Target, GCN5-related N-acetyltransferase from Deinococcus: MYLEGVPLIRTLTPDDAYAYGNTRLEALERDPQAYGSSAEEHRQLTVAHLQARIADVPGGNFTVGAFQGDALRGMATFIRHTARNTRHSGTVVGVYVGAELRGQGVGRHLLTLLLDRLRTYDDLERVTLSVTTTQTAARALYRTLGFVPYGLEPGALKVNGVLFDEEHLVLALR
Starting design, a nanobody numbered sequentially: QVQLQESGGGLVQAGGSLRLSCAASGNTRDINNMGWYRQAPGKEREFVAAIVNDVLTIYADSVKGRFTISRDNAKNTVYLQMNSLKPEDTAVYYCASLQFDYWGQGTQVTVSS

In silico complex, binder last:
């Protein structure tokens, strides 16, 4: 039973592709400096492409989402590396919490649910992510979840002629 | 940066087969969702197939049962085996990294009737 106004947080399925597409477009439009993709590129994606992006693979990729009613308002995706020498590792991408849910711990809840699942993977040893250095709240959250910085990439993103630095962080699962 | 290079396109008679290859180079450790799109003259680019984590395959309805996507992680290469080709399969085929929006330059497939 869910309290009124508290978002439902769960793993996405292919049936969530439309909601995912709308929320990803929102994220790219509101925070273009946080992502490597553009809203213009996103608008050209098909439903089948979106289904592939949110595919739920046991021991592999998945996306968690925060729903307020039928509306997806937050999301995060885990992508597992597939090469033999790197499959002990994966990365979290596409972390977004809409303004409507900010200040309620939704980002922490999304990532906690995501990481809890990753801890059940018996051959996954490390999780990485990258965050633009201007995303102060996100960087603080990741530190409290146990992510440790291991690098700074100057000028990692260029958005509208402006360079943004990225911080790279890692969490050891074992 | 990731670079994607398609090969294997060409001219083939209806009913024939082709195998497309997509070699990935550069910083490829983050590429795990690979796919194929195609674009016929005067039409929008359409999804063809994807492979997720080497296990889950997704196909457009128009190619199910005729096309097979596969991956060789040792070579960082994704393949599209196209059987029972029809004239309506004529298009430029693009390889794509579906999570990070990298695209190849495309390879032409022409199916004669």
């Amino acid at each position: 039973m869910y309290l009124e106004g508290v978002p439902l947080i769960r793993t996405l399925t292919p049936d969530d592709a439309y909601a995912y597409g709308n929320t990803r477009l929102e994220a790219l439009e509101r925070d273009p400096q946080a992502y490597g993709s553009s809203a213009e590129e996103h608008r050209q994606l098909t439903v089948a492409h979106l289904q592939a992006r949110i595919a739920d693979v046991p021991g592999g990729n998945f996306t968690v989402g925060a729903f307020q009613g039928d509306a997806l308002r937050g999301m995060a995706t885990f992508i597992r590396h597939t090469a033999r020498n790197t499959r002990h590792s994966g990365t979290v991408v596409g972390v977004y919490v809409g303004a409507e849910l900010r200040g309620q711990g939704v980002g922490r809840h999304l990532l906690t649910l995501l990481l809890d699942r990753l801890r059940t993977y018996d051959d996954l040893e490390r999780v990485t992510l990258s965050v633009t250095t201007t995303q102060t709240a996100a960087r603080a959250l990741y530190r409290t979840l146990g992510f440790v910085p291991y690098g700074l990439e100057p000028g990692a993103l260029k958005v509208n002629g402006v360079l943004f630095d990225e911080e790279h962080l890692v969490l050891a699962l074992r | 940066q990731v670079q994607l290079q398609e090969s294997g396109g060409g001219l083939v008679q209806a009913g024939g087969s082709l195998r497309l290859s997509c070699a990935a180079s550069g910083n490829t450790r983050d590429i795990n969702n690979m796919g194929w799109y195609r674009q016929a003259p005067g039409k929008e680019r359409e999804f063809v197939a994807a492979i997720v984590n080497d296990v889950l395959t997704i196909y457009a309805d128009s190619v199910k049962g005729r096309f097979t996507i596969s991956r060789d992680n040792a070579k960082n290469t994704v393949y599209l085996q196209m059987n029972s080709l029809k004239p309506e399969d004529t298009a430029v085929y693009y390889c794509a990294s579906l999570q990070f929006d990298y695209w190849g330059q495309g390879t032409q497939v022409t199916v004669s009737s």

Every structure and binding effect described here is a computer prediction; nothing was measured.

## Mutant 1: A50G/V52P

This double replacement in CDR2 was predicted to impair binding severely, so the working design stayed as it was. In that design the binder's Val52 packed against the target's Ala52, Ala55, Val57 and Asn61, while its Ala50 made only marginal contact with Ala52. The mutant's complex could not be modelled with confidence, so its new contacts are unknown. Proline is nonpolar like valine but differently shaped, and may have fitted this small patch less well; the share owed to Gly50 cannot be separated.

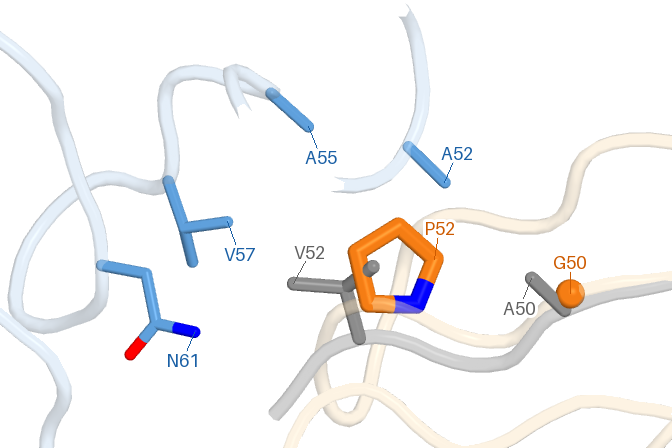
A50G/V52P, with the old side chains in gray, the new ones in orange and the target's Ala52, Ala55, Val57 and Asn61 in blue. Throughout, dashed lines are the polar contacts of just the one model drawn; a bond that most other predictions lack is treated as absent in the text.

## Mutant 2: I58S/L98S

Placing serine at both positions was predicted to impair binding by a large margin, and the working design was kept. Ile58, in CDR2, had packed on the target's Ala52. Leu98, in CDR3, had packed on His49, and its backbone had hydrogen-bonded to His49 and Arg53. No reliable placement of the mutant emerged. Both replacements exchanged a sizeable nonpolar side chain for a small polar one, which probably cost nonpolar contact with the target's helix.

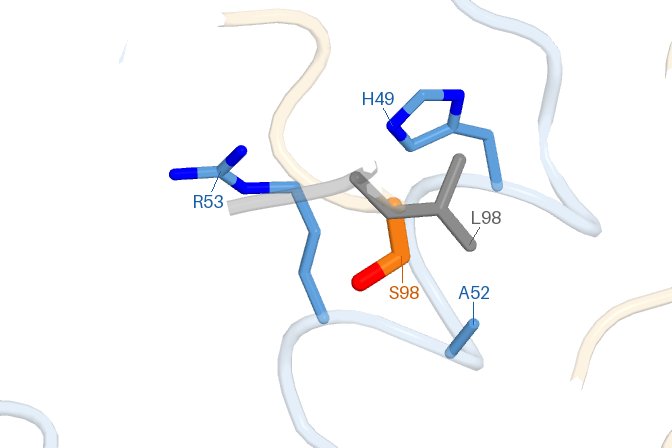
L98S laid onto the earlier design's pose, with the target's His49, Ala52 and Arg53.

## Mutant 3: N53Q/D101Q

With glutamine at both sites, the mutant was predicted to impair binding severely. The working design did not change. Asn53, in CDR2, had packed on the target's Val57 and Asn61 and hydrogen-bonded to Asn61, both side chain and backbone. Asp101, in CDR3, had formed a salt bridge with Arg53 and a hydrogen bond to Ser37, despite lying near the like-charged Glu41. The modelled interface was too uncertain to read. Glutamine has no charge, so the salt bridge to Arg53 could not have survived, a likely part of the loss.

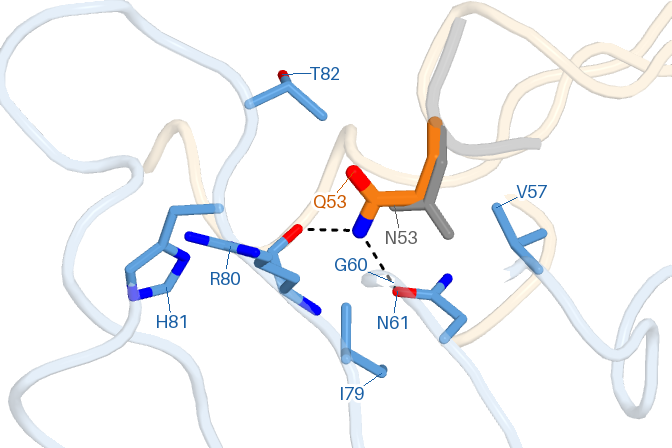
N53Q, with the target's Val57, Gly60, Asn61, Ile79, Arg80, His81 and Thr82.

## Mutant 4: N53I/F100Y

This mutant was predicted to impair binding, though less drastically than a collapse of the whole interface, and was not carried forward. Ile53 packed on the target's Gly60, Asn61 and Thr82, but the hydrogen bonds Asn53 had made to Asn61 were gone. In CDR3, Tyr100 packed on the target's Ile79 just as Phe100 had. The likelier cause was therefore at position 53, where a nonpolar side chain cannot replace asparagine's polar contacts, although the tyrosine was not tested alone.

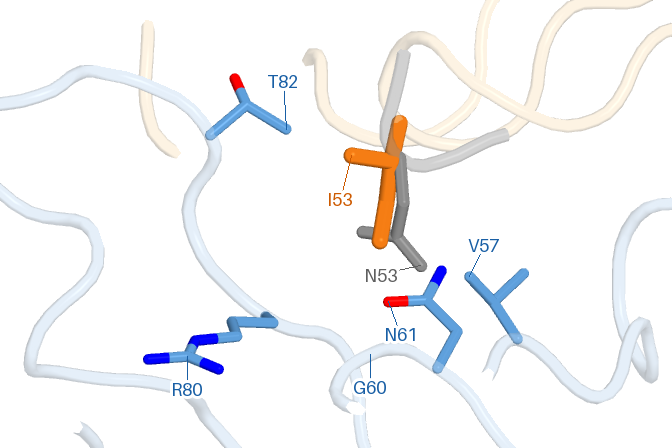
N53I, with the target's Val57, Gly60, Asn61, Arg80 and Thr82.

## Mutant 5: N53S/Q99N

Two shorter polar side chains were predicted to impair binding, and the working design stood. Ser53 kept the hydrogen bonds to the target's Asn61 and the packing on Val57, but no longer packed on Asn61. In CDR3, Gln99 had held Arg53 through packing and through hydrogen bonds from both its side chain and its backbone; Asn99 kept only the packing on Ile79. Asparagine's shorter reach may explain the lost grip on Arg53, but the two replacements were not separated.

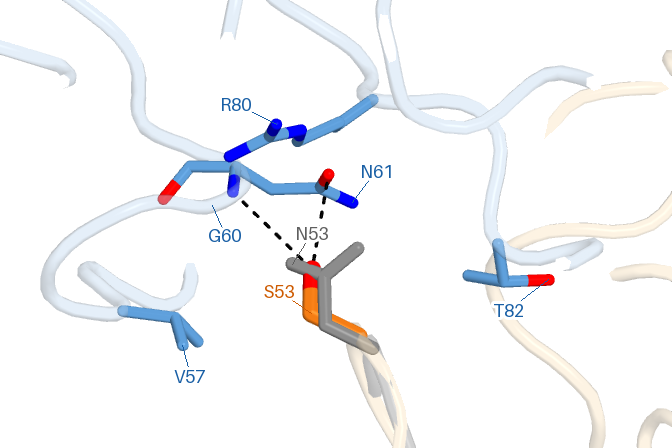
N53S, with the target's Val57, Gly60, Asn61, Arg80 and Thr82.

## Mutant 6: R29V/I58V

Valine at these two positions was predicted to impair binding, leaving the working design in place. Arg29, in CDR1, had only grazed the target's His81 and Thr86, and Val29 held no lasting contact. Val58 lost the packing on Ala52 that Ile58 had provided, perhaps because valine is smaller. Nearby, the binder's Asp30 and Asn32 gained hydrogen bonds to Thr82, while Asn32 lost its packing on Ile79 and Val52 lost its packing on Ala55 and Asn61. The new polar contacts evidently did not compensate.

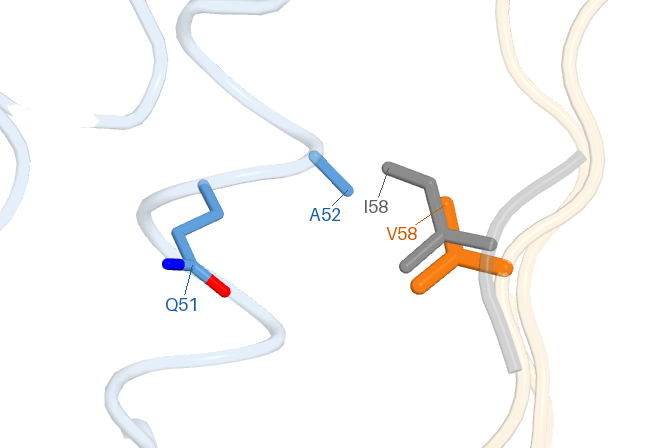
I58V, with the target's Gln51 and Ala52.

## Mutant 7: V52M/L98E

This pairing was predicted to impair binding severely and was set aside. It altered two nonpolar contact points at once: Val52 against Ala52, Ala55, Val57 and Asn61 of the target, and Leu98 against His49. The model offered no trustworthy arrangement for the mutant. Glu98 might have been expected to attract the nearby Arg53, but any such gain did not rescue the design. A charged side chain probably suited the nonpolar part of this site poorly, and Met52 was bulkier than the valine it replaced.

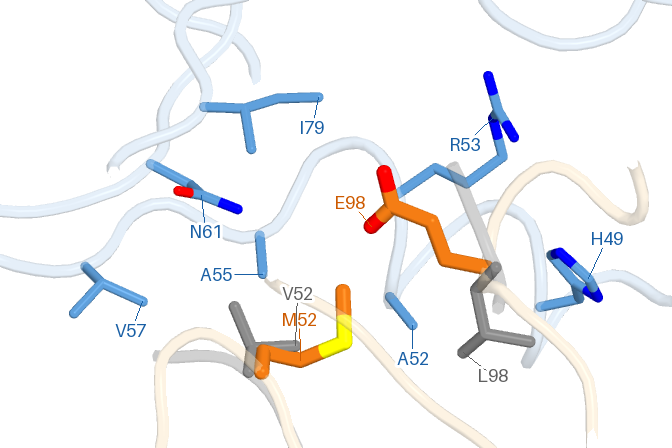
V52M/L98E laid onto the earlier design's pose, with the target's His49, Ala52, Arg53, Ala55, Val57, Asn61 and Ile79.

## Mutant 8: V52G/L98P

Here too the replacements were predicted to impair binding by a wide margin, and the working design remained. Gly52 has no side chain to fill the space where Val52 had met the target's Ala52, Ala55, Val57 and Asn61. Pro98 took the place of a leucine that packed on His49. The pose was again unreliable. Both new residues are smaller than the old ones, so lost nonpolar surface is a reasonable inference, with the blame undivided.

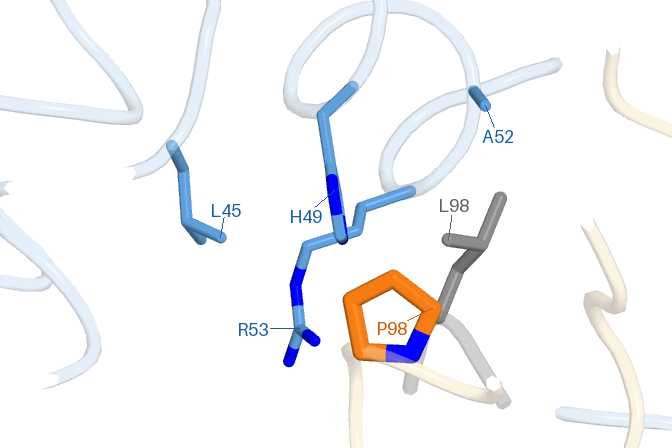
L98P laid onto the earlier design's pose, with the target's Leu45, His49, Ala52 and Arg53.

## Mutant 9: D54G/L98W

Glycine in CDR2 with tryptophan in CDR3 was predicted to impair binding severely; the working design was retained. Asp54 had made only slight contact with the target's Thr82, so little was visibly at stake there. Leu98 sat against His49, with backbone hydrogen bonds to His49 and Arg53. No dependable complex was modelled. Tryptophan is nonpolar but far larger than leucine, and may have been too bulky for this place beside the helix.

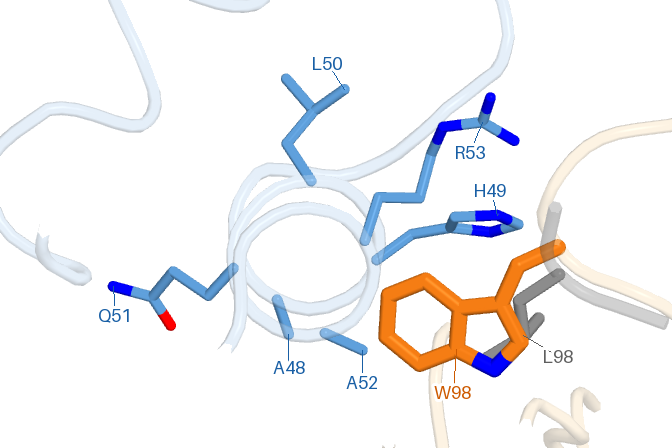
L98W laid onto the earlier design's pose, with the target's Ala48, His49, Leu50, Gln51, Ala52 and Arg53.

## Mutant 10: V52R/N53L

These neighboring CDR2 replacements were predicted to impair binding severely, and were not kept. They reversed the local chemistry: a charged side chain replaced Val52, which had packed on the target's small nonpolar residues, and a nonpolar one replaced Asn53, which had hydrogen-bonded to Asn61. The mutant gave no clear interface. Leucine cannot make asparagine's side-chain hydrogen bonds, and arginine's charge probably matched the nonpolar patch badly.

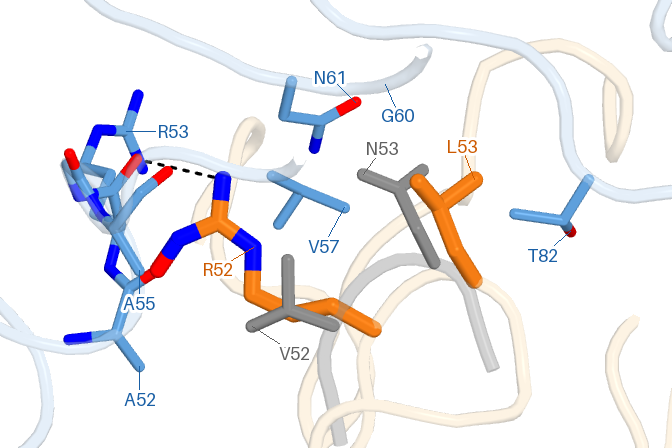
V52R/N53L, with the target's Ala52, Arg53, Ile54, Ala55, Val57, Gly60, Asn61 and Thr82.

## Mutant 11: N33S/L98I

This mutant was predicted to improve binding and became the working design, now carrying Ser33 and Ile98. In CDR1, Ser33 preserved the hydrogen bond Asn33 had made to the target's Asn61. In CDR3, Ile98 kept both backbone hydrogen bonds, to His49 and Arg53, while its side chain packed on Ala52 and Arg53 instead of His49. Isoleucine is as large and nonpolar as leucine but branched differently, which may have suited the helix better; Ser33 could equally have contributed.

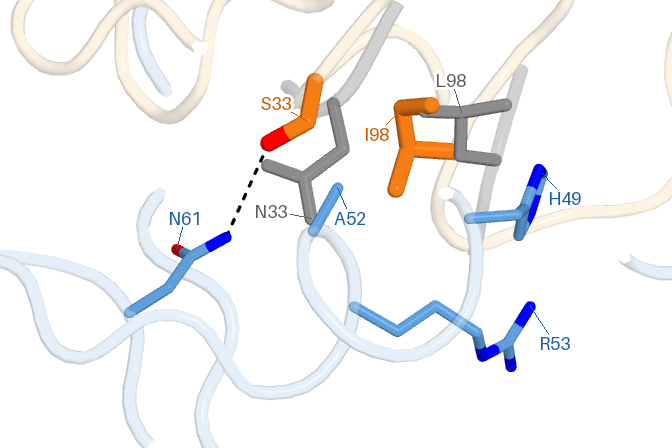
N33S/L98I, with the target's His49, Ala52, Arg53 and Asn61.

## Mutant 12: I98L/Q99F

The pair was predicted to leave binding essentially unchanged, so the working design was not replaced. Leu98 retained the backbone hydrogen bonds and the packing on the target's Ala52, but not that on Arg53. Phe99 lost Gln99's hydrogen bonds to Arg53 yet packed on Arg53, Thr77 and Ile79. Elsewhere, Ser33 lost its hydrogen bond to Asn61 and Val52 its packing on Ala55. Phenylalanine's broad nonpolar surface may have offset the polar losses.

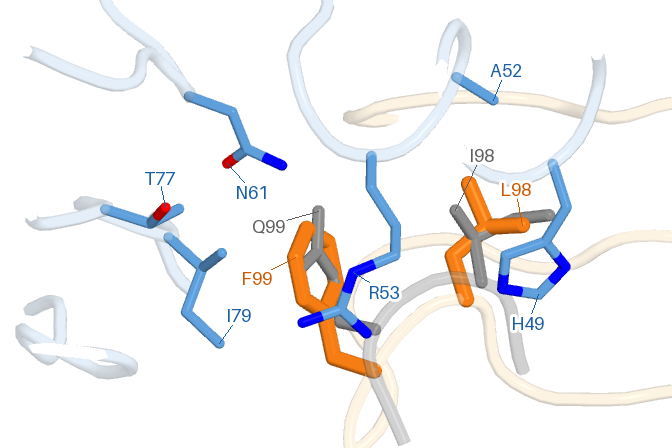
I98L/Q99F, with the target's His49, Ala52, Arg53, Asn61, Thr77 and Ile79.

## Mutant 13: S33N/I58D

Restoring asparagine at 33 while placing aspartate at 58 was predicted to impair binding severely, and the working design held. Asn33 kept the hydrogen bond to the target's Asn61 and added one to the backbone of Ala52. Asp58, however, had no lasting contact where Ile58 had packed on Ala52, and the binder's Asp54 lost its packing on Thr82. The contacts point toward position 58, where a charged side chain is a poor substitute for a nonpolar one.

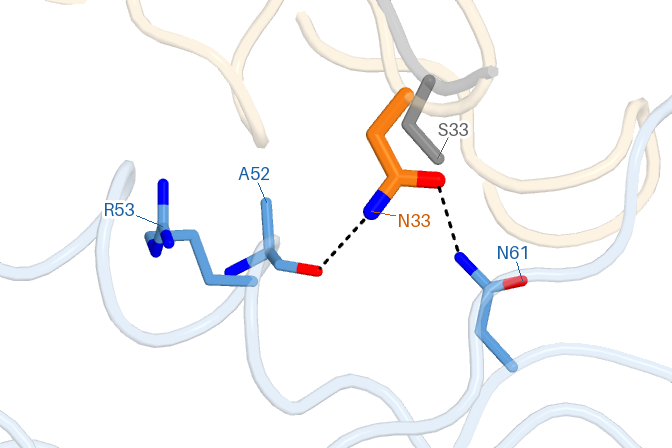
S33N, with the target's Ala52, Arg53 and Asn61.

## Mutant 14: F100Y/D101Q

These CDR3 replacements were predicted to impair binding and were not adopted. Tyr100 still packed on the target's Ile79. Gln101 packed on Ser37 and Glu41 but lost the hydrogen bond Asp101 had made to Ser37, and Gln99's backbone lost its hydrogen bond to Arg53. Removing aspartate's charge also removed a like-charge clash with Glu41, so that relief was evidently not enough. The lost polar contacts probably mattered more.

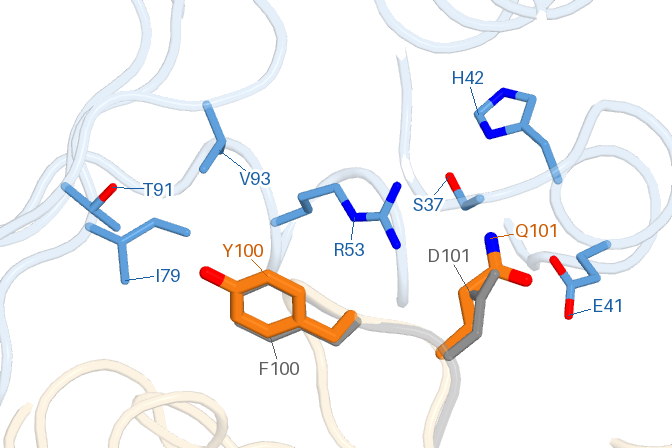
F100Y/D101Q, with the target's Ser37, Glu41, His42, Arg53, Ile79, Thr91 and Val93.

## Mutant 15: D30L/S33T

Both replacements lay in CDR1, and together they were predicted to improve binding; Leu30 and Thr33 joined Ile98 in the working design. Thr33 kept the hydrogen bond to the target's Asn61, as expected of another small hydroxyl side chain. Neither Asp30 nor Leu30 made lasting contact. Around them, Arg29 now packed on His81 and Asn73 on Thr82, while Asn53 lost a hydrogen bond to the backbone of Arg80 and Asp54 its packing on Thr82. These mixed changes do not clearly explain the gain.

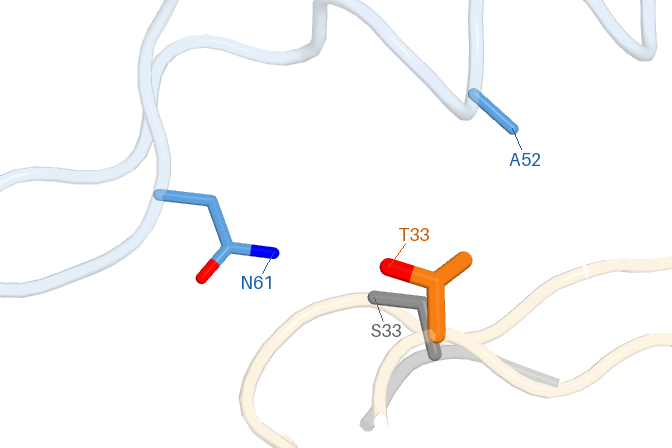
S33T, with the target's Ala52 and Asn61.

## The overall best

The best design was the one carrying D30L/N33T/L98I, predicted to bind far better than the start, with a confidently modelled interface.

Final design: QVQLQESGGGLVQAGGSLRLSCAASGNTRLINTMGWYRQAPGKEREFVAAIVNDVLTIYADSVKGRFTISRDNAKNTVYLQMNSLKPEDTAVYYCASIQFDYWGQGTQVTVSS

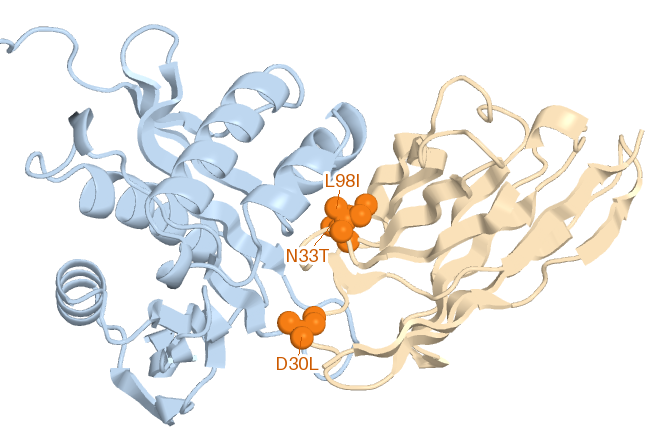
The whole final complex, with the target in pale blue, the binder in pale orange and the side chains that differ from the start as orange spheres.

## What this target wants from a binder

The predictions favor a mostly nonpolar center flanked by specific polar contacts. Facing the target's helix around His49, Ala52 and Arg53, position 98 favors a mid-sized aliphatic side chain: isoleucine or leucine. Serine, glutamate, proline and tryptophan all appeared in severely impaired mutants, though always with a partner. Position 58 favors isoleucine; valine, serine and aspartate each accompanied a loss. Position 52 favors valine, since proline, methionine, glycine and arginine all came with large losses.

Near the target's Asn61, position 53 favors asparagine, which combines packing with hydrogen bonds; serine, glutamine, isoleucine and leucine all fared worse in company. Position 33 tolerates serine or threonine, both of which kept the bond to Asn61 and appeared in improved mutants.

Around Arg53, position 101 favors aspartate, which in the final model formed salt bridges with the target's Arg24 and Arg53; glutamine there accompanied losses twice. Position 99 favors a side chain long or broad enough to reach Arg53 and Ile79: glutamine served, phenylalanine was tolerated, and asparagine came with a loss. Phe100 is best left alone, although tyrosine kept its packing and was never tested by itself. The benefit of Leu30 remains unexplained and unseparated from that of Thr33.

Above all, the predictions advise against charge, excess bulk or missing side chains at the nonpolar center, and against giving up the polar contacts to Asn61 and Arg53.